# Reading mutations in a minibinder against a BON domain-containing protein

The target is a BON domain-containing protein from Motilibacter, or possibly one domain of it: MSNWLTTARGNLVNLEQCVSIYVEQVPSDGAWGLRAEVVAGPANTVLGLGRFADEASARLALDAVRKRVAGLTSAHLDLRDEPSNW

The starting design is a 71-residue minibinder: SSYVTVRVPPDLSEEEMLEAARRELRRFGLDDRGARFYQDPNIGLYIAENDDVTVYIAEQFDHNLLIIVPR

Co-folded model of the target and the binder:
């Protein structure tokens, strides 16, 4: 089945078209971000999938993405949901 | 190749994003009247383009980046 994710802002991203998905600390405010790199434009384009107050929350989101990509979960992954529903 | 990025607020409509891109394009003498706005069916990324330029609209956490690539 297709592996689309709903971002924290409510937009759709195709997980199967991501070159990489990773967690980083946001330099401007110290929050933690989940990002995806997609092949678009002259260089890969980096998207912000979701911003979290702490590293643990961001890593739970990355783990949810990993499980969804691996086929270990079947429900649509929506980062607007509470982490317990990922 | 060369390209320009522009940060825009996250709550802009399609028309407002196109106008922000037009402002940058006018600095380079490009006409935006024939621009098509569409969502890439494979990636989900929004694109605005015409014969002279492609604009990729990259979602960020609290803004969008317009990646303006001359053709």

The site consists mostly of target strands and their loops, including the stretches from R9 to N14 and V38 to R51. All structures and binding effects here are computed, not measured. Each step mutates the current lead, initially the starting design, and mutated positions always belong to the binder.

## Step 1

Loop residue Q60 hydrogen-bonds to target R35 and the V46 backbone, and its own backbone bonds to target R9. What does Q to R at position 60 do?

Prediction: The modelled interface deteriorates sharply, leaving no reliable pose. A longer, positive side chain probably fits poorly between the target's arginines.

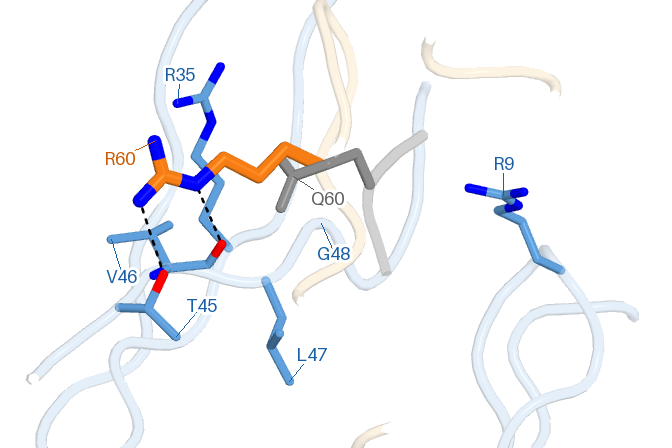
Q to R at position 60 near target R9, R35 and V46, with the old side chain gray, the new one orange and target residues blue. These views use one predicted model apiece and draw its polar contacts as dashes; the text follows the consensus of the predictions, so the two can differ.

## Step 2

Strand residue E59 packs against target T7, R9 and N11, hydrogen-bonds to T7 and N11, and pairs backbones with G48. Binder N64 hydrogen-bonds to target R9. What follows from E to L at position 59 with N to W at position 64?

Prediction: The design ranks far lower and cannot be placed with confidence. Both mutations trade polar groups for hydrophobic ones, and their effects cannot be separated here.

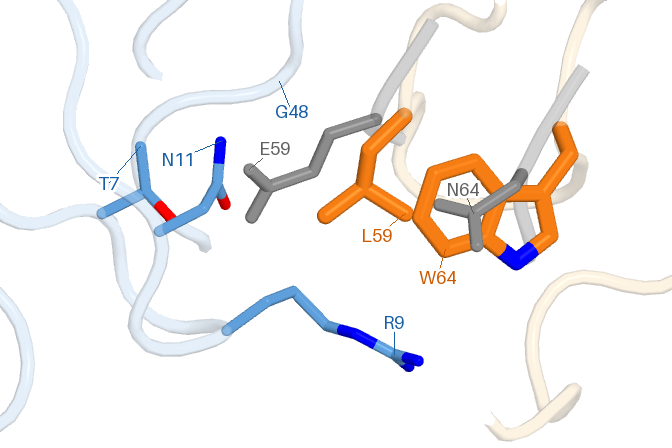
E to L at position 59 and N to W at position 64, with target T7, R9, N11 and G48.

## Step 3

On the binder's strands, G44 grazes target W4 and L12, while V69 rests on target P42. How do G to I at position 44 and V to L at position 69 fare?

Prediction: The predicted effect is negative. I44 packs against target N11, L12 and V13, and L69 keeps P42. However, binder I43 loses its backbone bond to target N14, and binder Y3 and I67 lose packing, suggesting that added bulk shifts the fit.

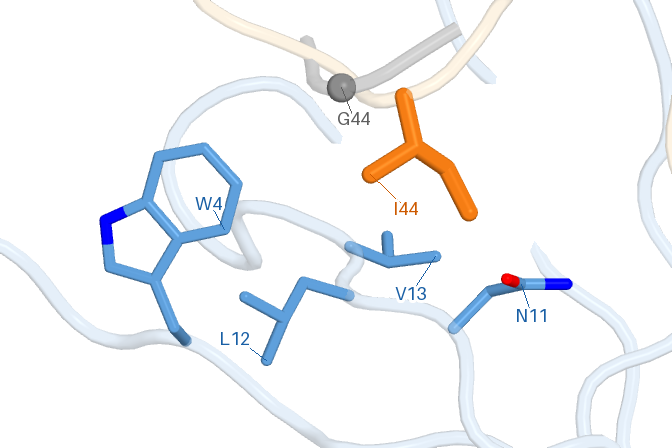
G to I at position 44, with target W4, N11, L12 and V13.

## Step 4

E59 still reaches target T7, R9 and N11. What if it is shortened, by E to D at position 59?

Prediction: The ranking is essentially unchanged, and the current lead stays. D59 forms a salt bridge with target R9 and keeps the G48 backbone bond, but gives up T7 and N11. Gains and losses, here and elsewhere, seem to cancel.

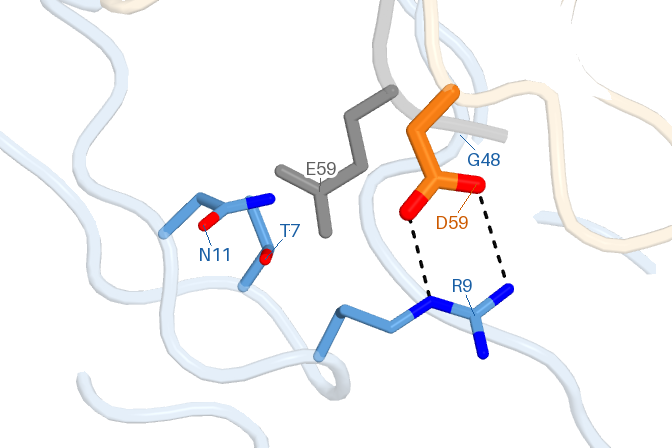
E to D at position 59, with target T7, R9, N11 and G48.

## Step 5

Together, E59 and Q60 hydrogen-bond to target T7, R9, N11, R35, V46 and G48. What comes of E to H at position 59 plus Q to S at position 60?

Prediction: The pair is predicted to diminish binding greatly, and no dependable pose emerges. Serine may be too short to reach target V46, though histidine could contribute too.

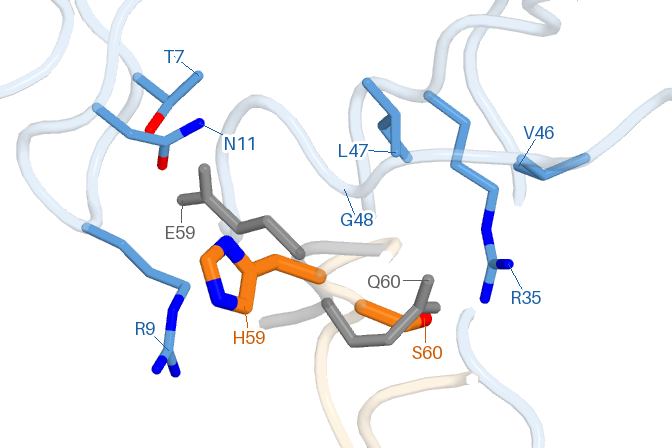
E to H at position 59 and Q to S at position 60, with target R9, N11, R35 and V46.

## Step 6

The backbone of loop residue N42 bonds to target N14, and strand residue L45 packs against target L47. Where do N to Q at position 42 and L to R at position 45 leave the design?

Prediction: It ranks lower. Q42 keeps its bond, R45 lies against target T45 instead, and binder I43 loses its backbone bond to N14. A charge may suit this hydrophobic patch poorly, but neither mutation is tested alone.

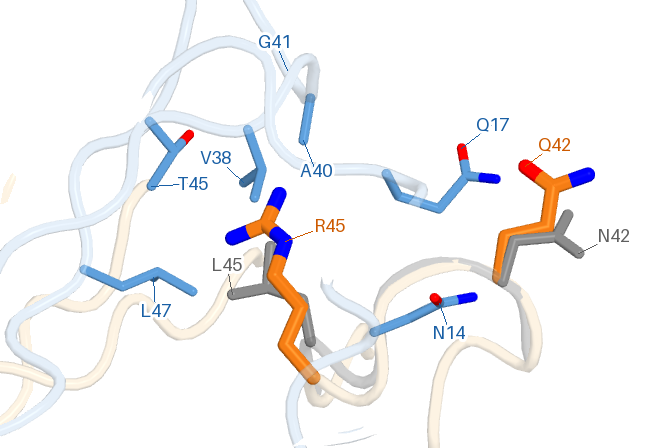
N to Q at position 42 and L to R at position 45, with target N14, T45 and L47.

## Step 7

The Q60 amide bonds to target R35 and the V46 backbone. What is the effect of Q to L at position 60?

Prediction: It is strongly negative, with no trustworthy pose. Leucine is similar in size but has no hydrogen-bonding side chain, which suggests that filling the space is not enough.

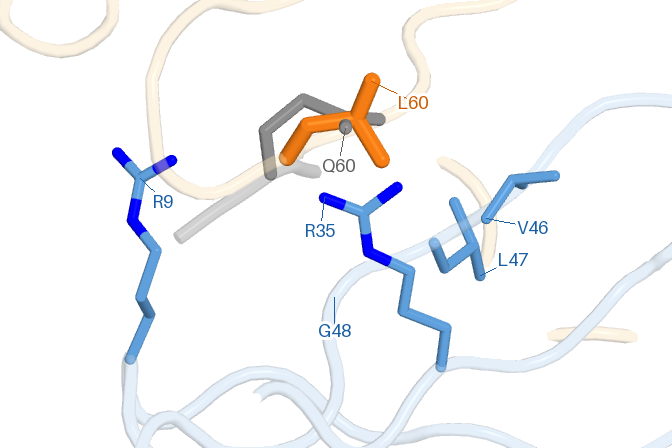
Q to L at position 60, with target R9, R35 and V46.

## Step 8

Loop residue F61 lies across target V26, G33, R35, G48, G50 and R51, while E59 bonds to target T7 and N11. How does the model respond to E to L at position 59 with F to N at position 61?

Prediction: The interface deteriorates. L59 packs against target R9 and N11 and keeps the G48 backbone bond, but N61 touches only G48 and R51. Glycines leave a flat surface suited to an aromatic ring, so losing that ring is a plausible cause.

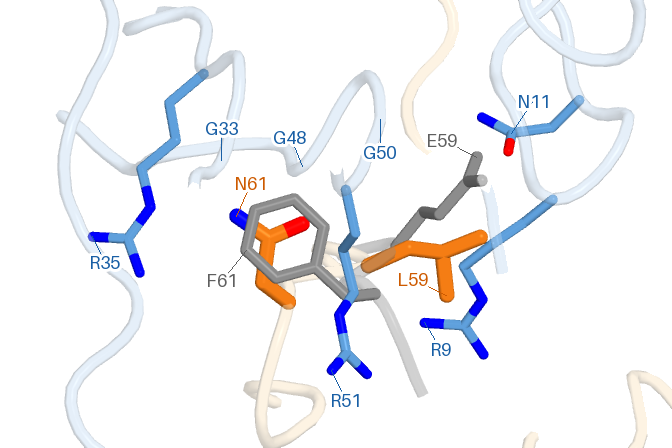
E to L at position 59 and F to N at position 61, with target R9, N11, G48, G50 and R51.

## Step 9

Strand residue A58 only brushes target T45, V46 and L47, near where Q60 bonds to V46. What about A to V at position 58 with Q to M at position 60?

Prediction: The design ranks much lower, and its placement is uncertain. Loss of the Q60 amide fits the earlier steps, although crowding by valine cannot be excluded.

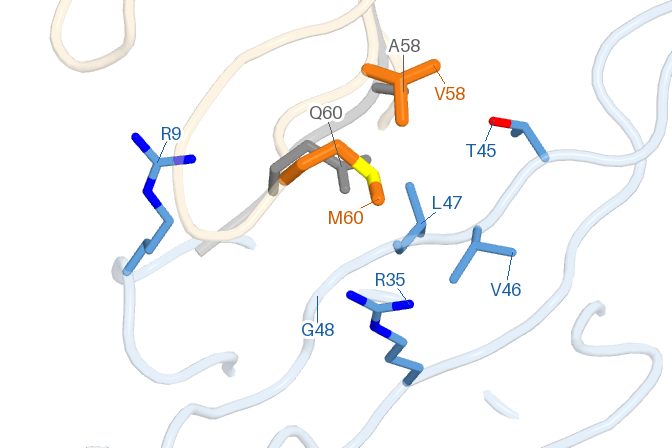
A to V at position 58 and Q to M at position 60, with target R35, T45, V46 and L47.

## Step 10

Loop residue I43 pairs backbones with target N14 and packs against Q17 and V38. E59 contacts target T7, R9, N11 and G48. What do I to V at position 43 and E to L at position 59 do?

Prediction: The modelled interface improves, and this becomes the current lead. V43 keeps the same partners, while L59 packs against target R9 and retains the G48 bond. Binder Y3, L45 and A58 gain packing on target A43, A40 and T45 respectively, though Q60 lets go of R35.

A snugger overall fit may explain the gain, but neither mutation can take the credit alone. Since L59 is tolerated, suspicion falls on W64 in step 2 and N61 in step 8.

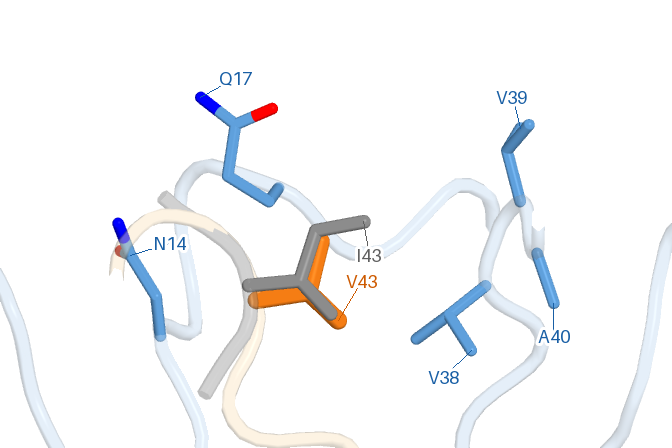
I to V at position 43, with target N14, Q17 and V38.

## Step 11

The backbone of binder loop residue P10 bonds to target R9. What happens with P to A at position 10?

Prediction: Predicted binding is greatly diminished. A10 hardly reaches R9, and binder Y3, Y56 and A58 lose some packing. Proline's rigidity may hold the loop in shape, since the contacts alone hardly explain so large a drop.

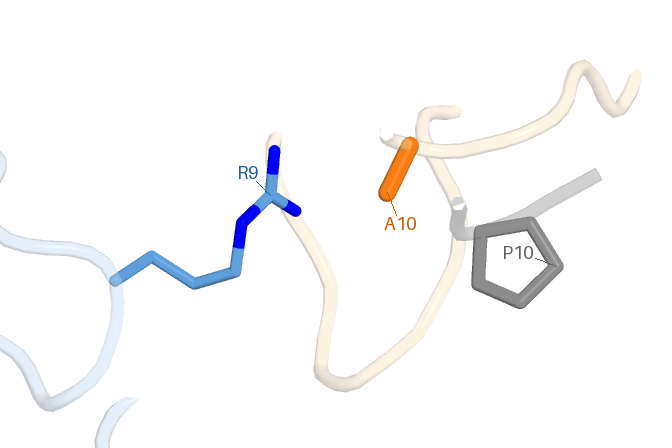
P to A at position 10, with target R9.

## Step 12

Strand residue Q39 makes only glancing contact with target N11 and L12. How does Q to Y at position 39 compare?

Prediction: It is predicted to boost binding substantially and becomes the current lead. Y39 packs against both residues and hydrogen-bonds to the L12 backbone. Binder P41 now packs against target W4 and L12 and pairs backbones with N14.

Tyrosine probably suits this exposed strand by offering both a broad ring and a hydroxyl. The gain comes despite V43 leaving target Q17 and V38, and P10 losing its bond to R9.

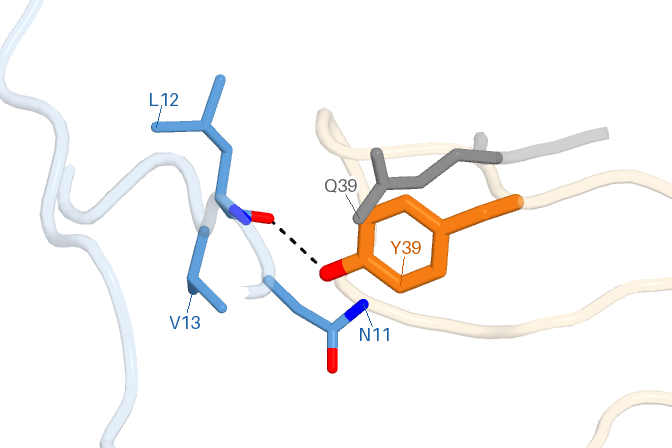
Q to Y at position 39, with target N11, L12 and V13.

## Step 13

In the current lead, L45 packs against target V38 and A40. What does L to M at position 45 change?

Prediction: The predicted effect is about neutral, so leucine stays. M45 touches target A40, T45 and L47, apparently exchanging one hydrophobic fit for an equivalent one.

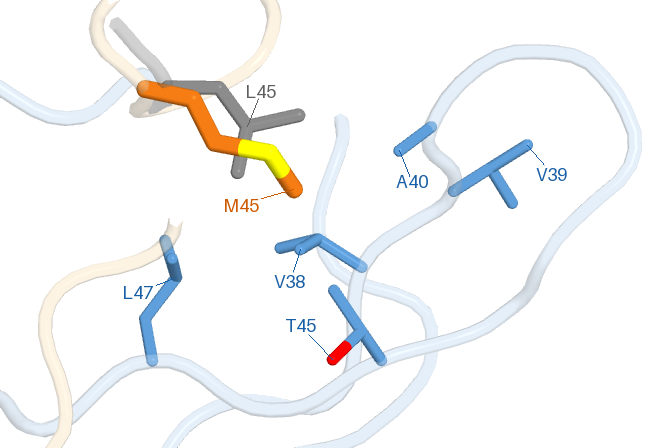
L to M at position 45, with target V38, A40, T45 and L47.

## Step 14

L59 leans on target R9 and pairs backbones with G48. How does L to R at position 59 rank?

Prediction: It ranks lower. R59 keeps both contacts and adds target W86, but brings its positive charge close to R9. Repulsion likely outweighs the extra packing.

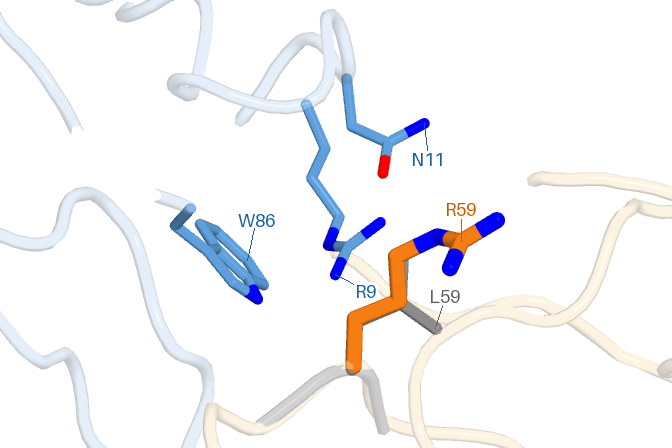
L to R at position 59, with target R9, N11 and W86.

## Step 15

N42 now hydrogen-bonds to target N14. Q60 packs against target V46 and bonds to its backbone, as well as to R9. What results from N to L at position 42 with Q to M at position 60?

Prediction: The modelled interface deteriorates severely. L42 packs against target W4 without the N14 bond. M60 keeps the R9 bond and the V46 packing, but not the hydrogen bond to V46. Either lost bond could matter, and the second fits every earlier replacement of Q60.

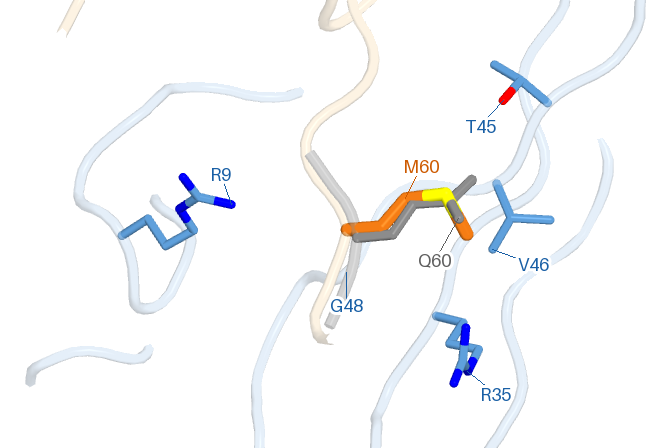
Q to M at position 60, with target R9, R35 and V46.

## Step 16

L59 rests on target R9, and F61 covers the target surface from V26 and G33 to G50 and R51. What do L to Q at position 59 and F to W at position 61 bring?

Prediction: The effect is negative. Q59 adds a hydrogen bond to target N11, while W61 gains R9 and L49 but leaves V26, G33 and R35. Binder D62 also loses its bond to the target S28 backbone. The larger ring may sit less well, though the mutations are not separated.

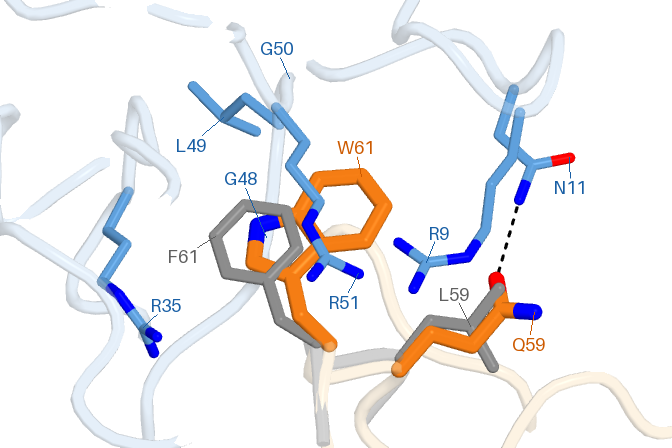
L to Q at position 59 and F to W at position 61, with target R9, N11, R35, L49 and R51.

## What this target wants

The best design comes from step 12, ranks far above the start and has a confidently predicted interface. It carries Q to Y at position 39, I to V at position 43 and E to L at position 59.

Its sequence is: SSYVTVRVPPDLSEEEMLEAARRELRRFGLDDRGARFYYDPNVGLYIAENDDVTVYIALQFDHNLLIIVPR

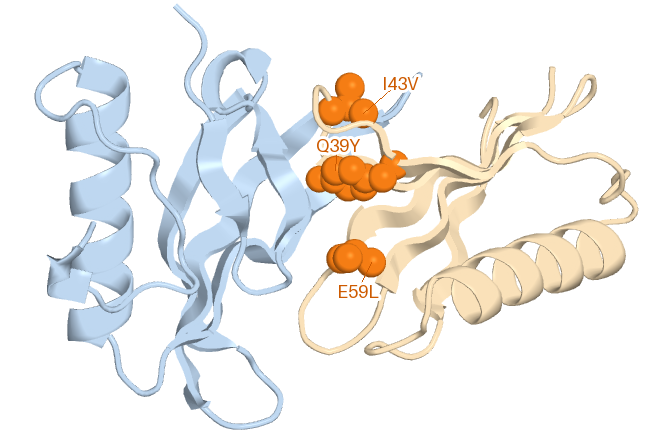
The final complex, with the target pale blue, the binder pale orange and side chains that differ from the start as orange spheres.

The predictions favor a binder anchored at two places. At one, Y39 lays a hydrogen-bonding ring against target N11 and L12, supported by P41 and N42 at target N14. At the other, position 59 pairs backbones with target G48, Q60 offers an amide to the V46 backbone, and F61 covers the glycine-rich surface. Position 59 accepts leucine or an acid, position 45 suits leucine or methionine, and position 10 prefers proline.

They disfavor replacing Q60 or putting a positive charge at 59, beside target R9. On weaker evidence from paired mutations, they also disfavor a smaller or larger side chain at 61, bulk at 44 or 64, and arginine at 45.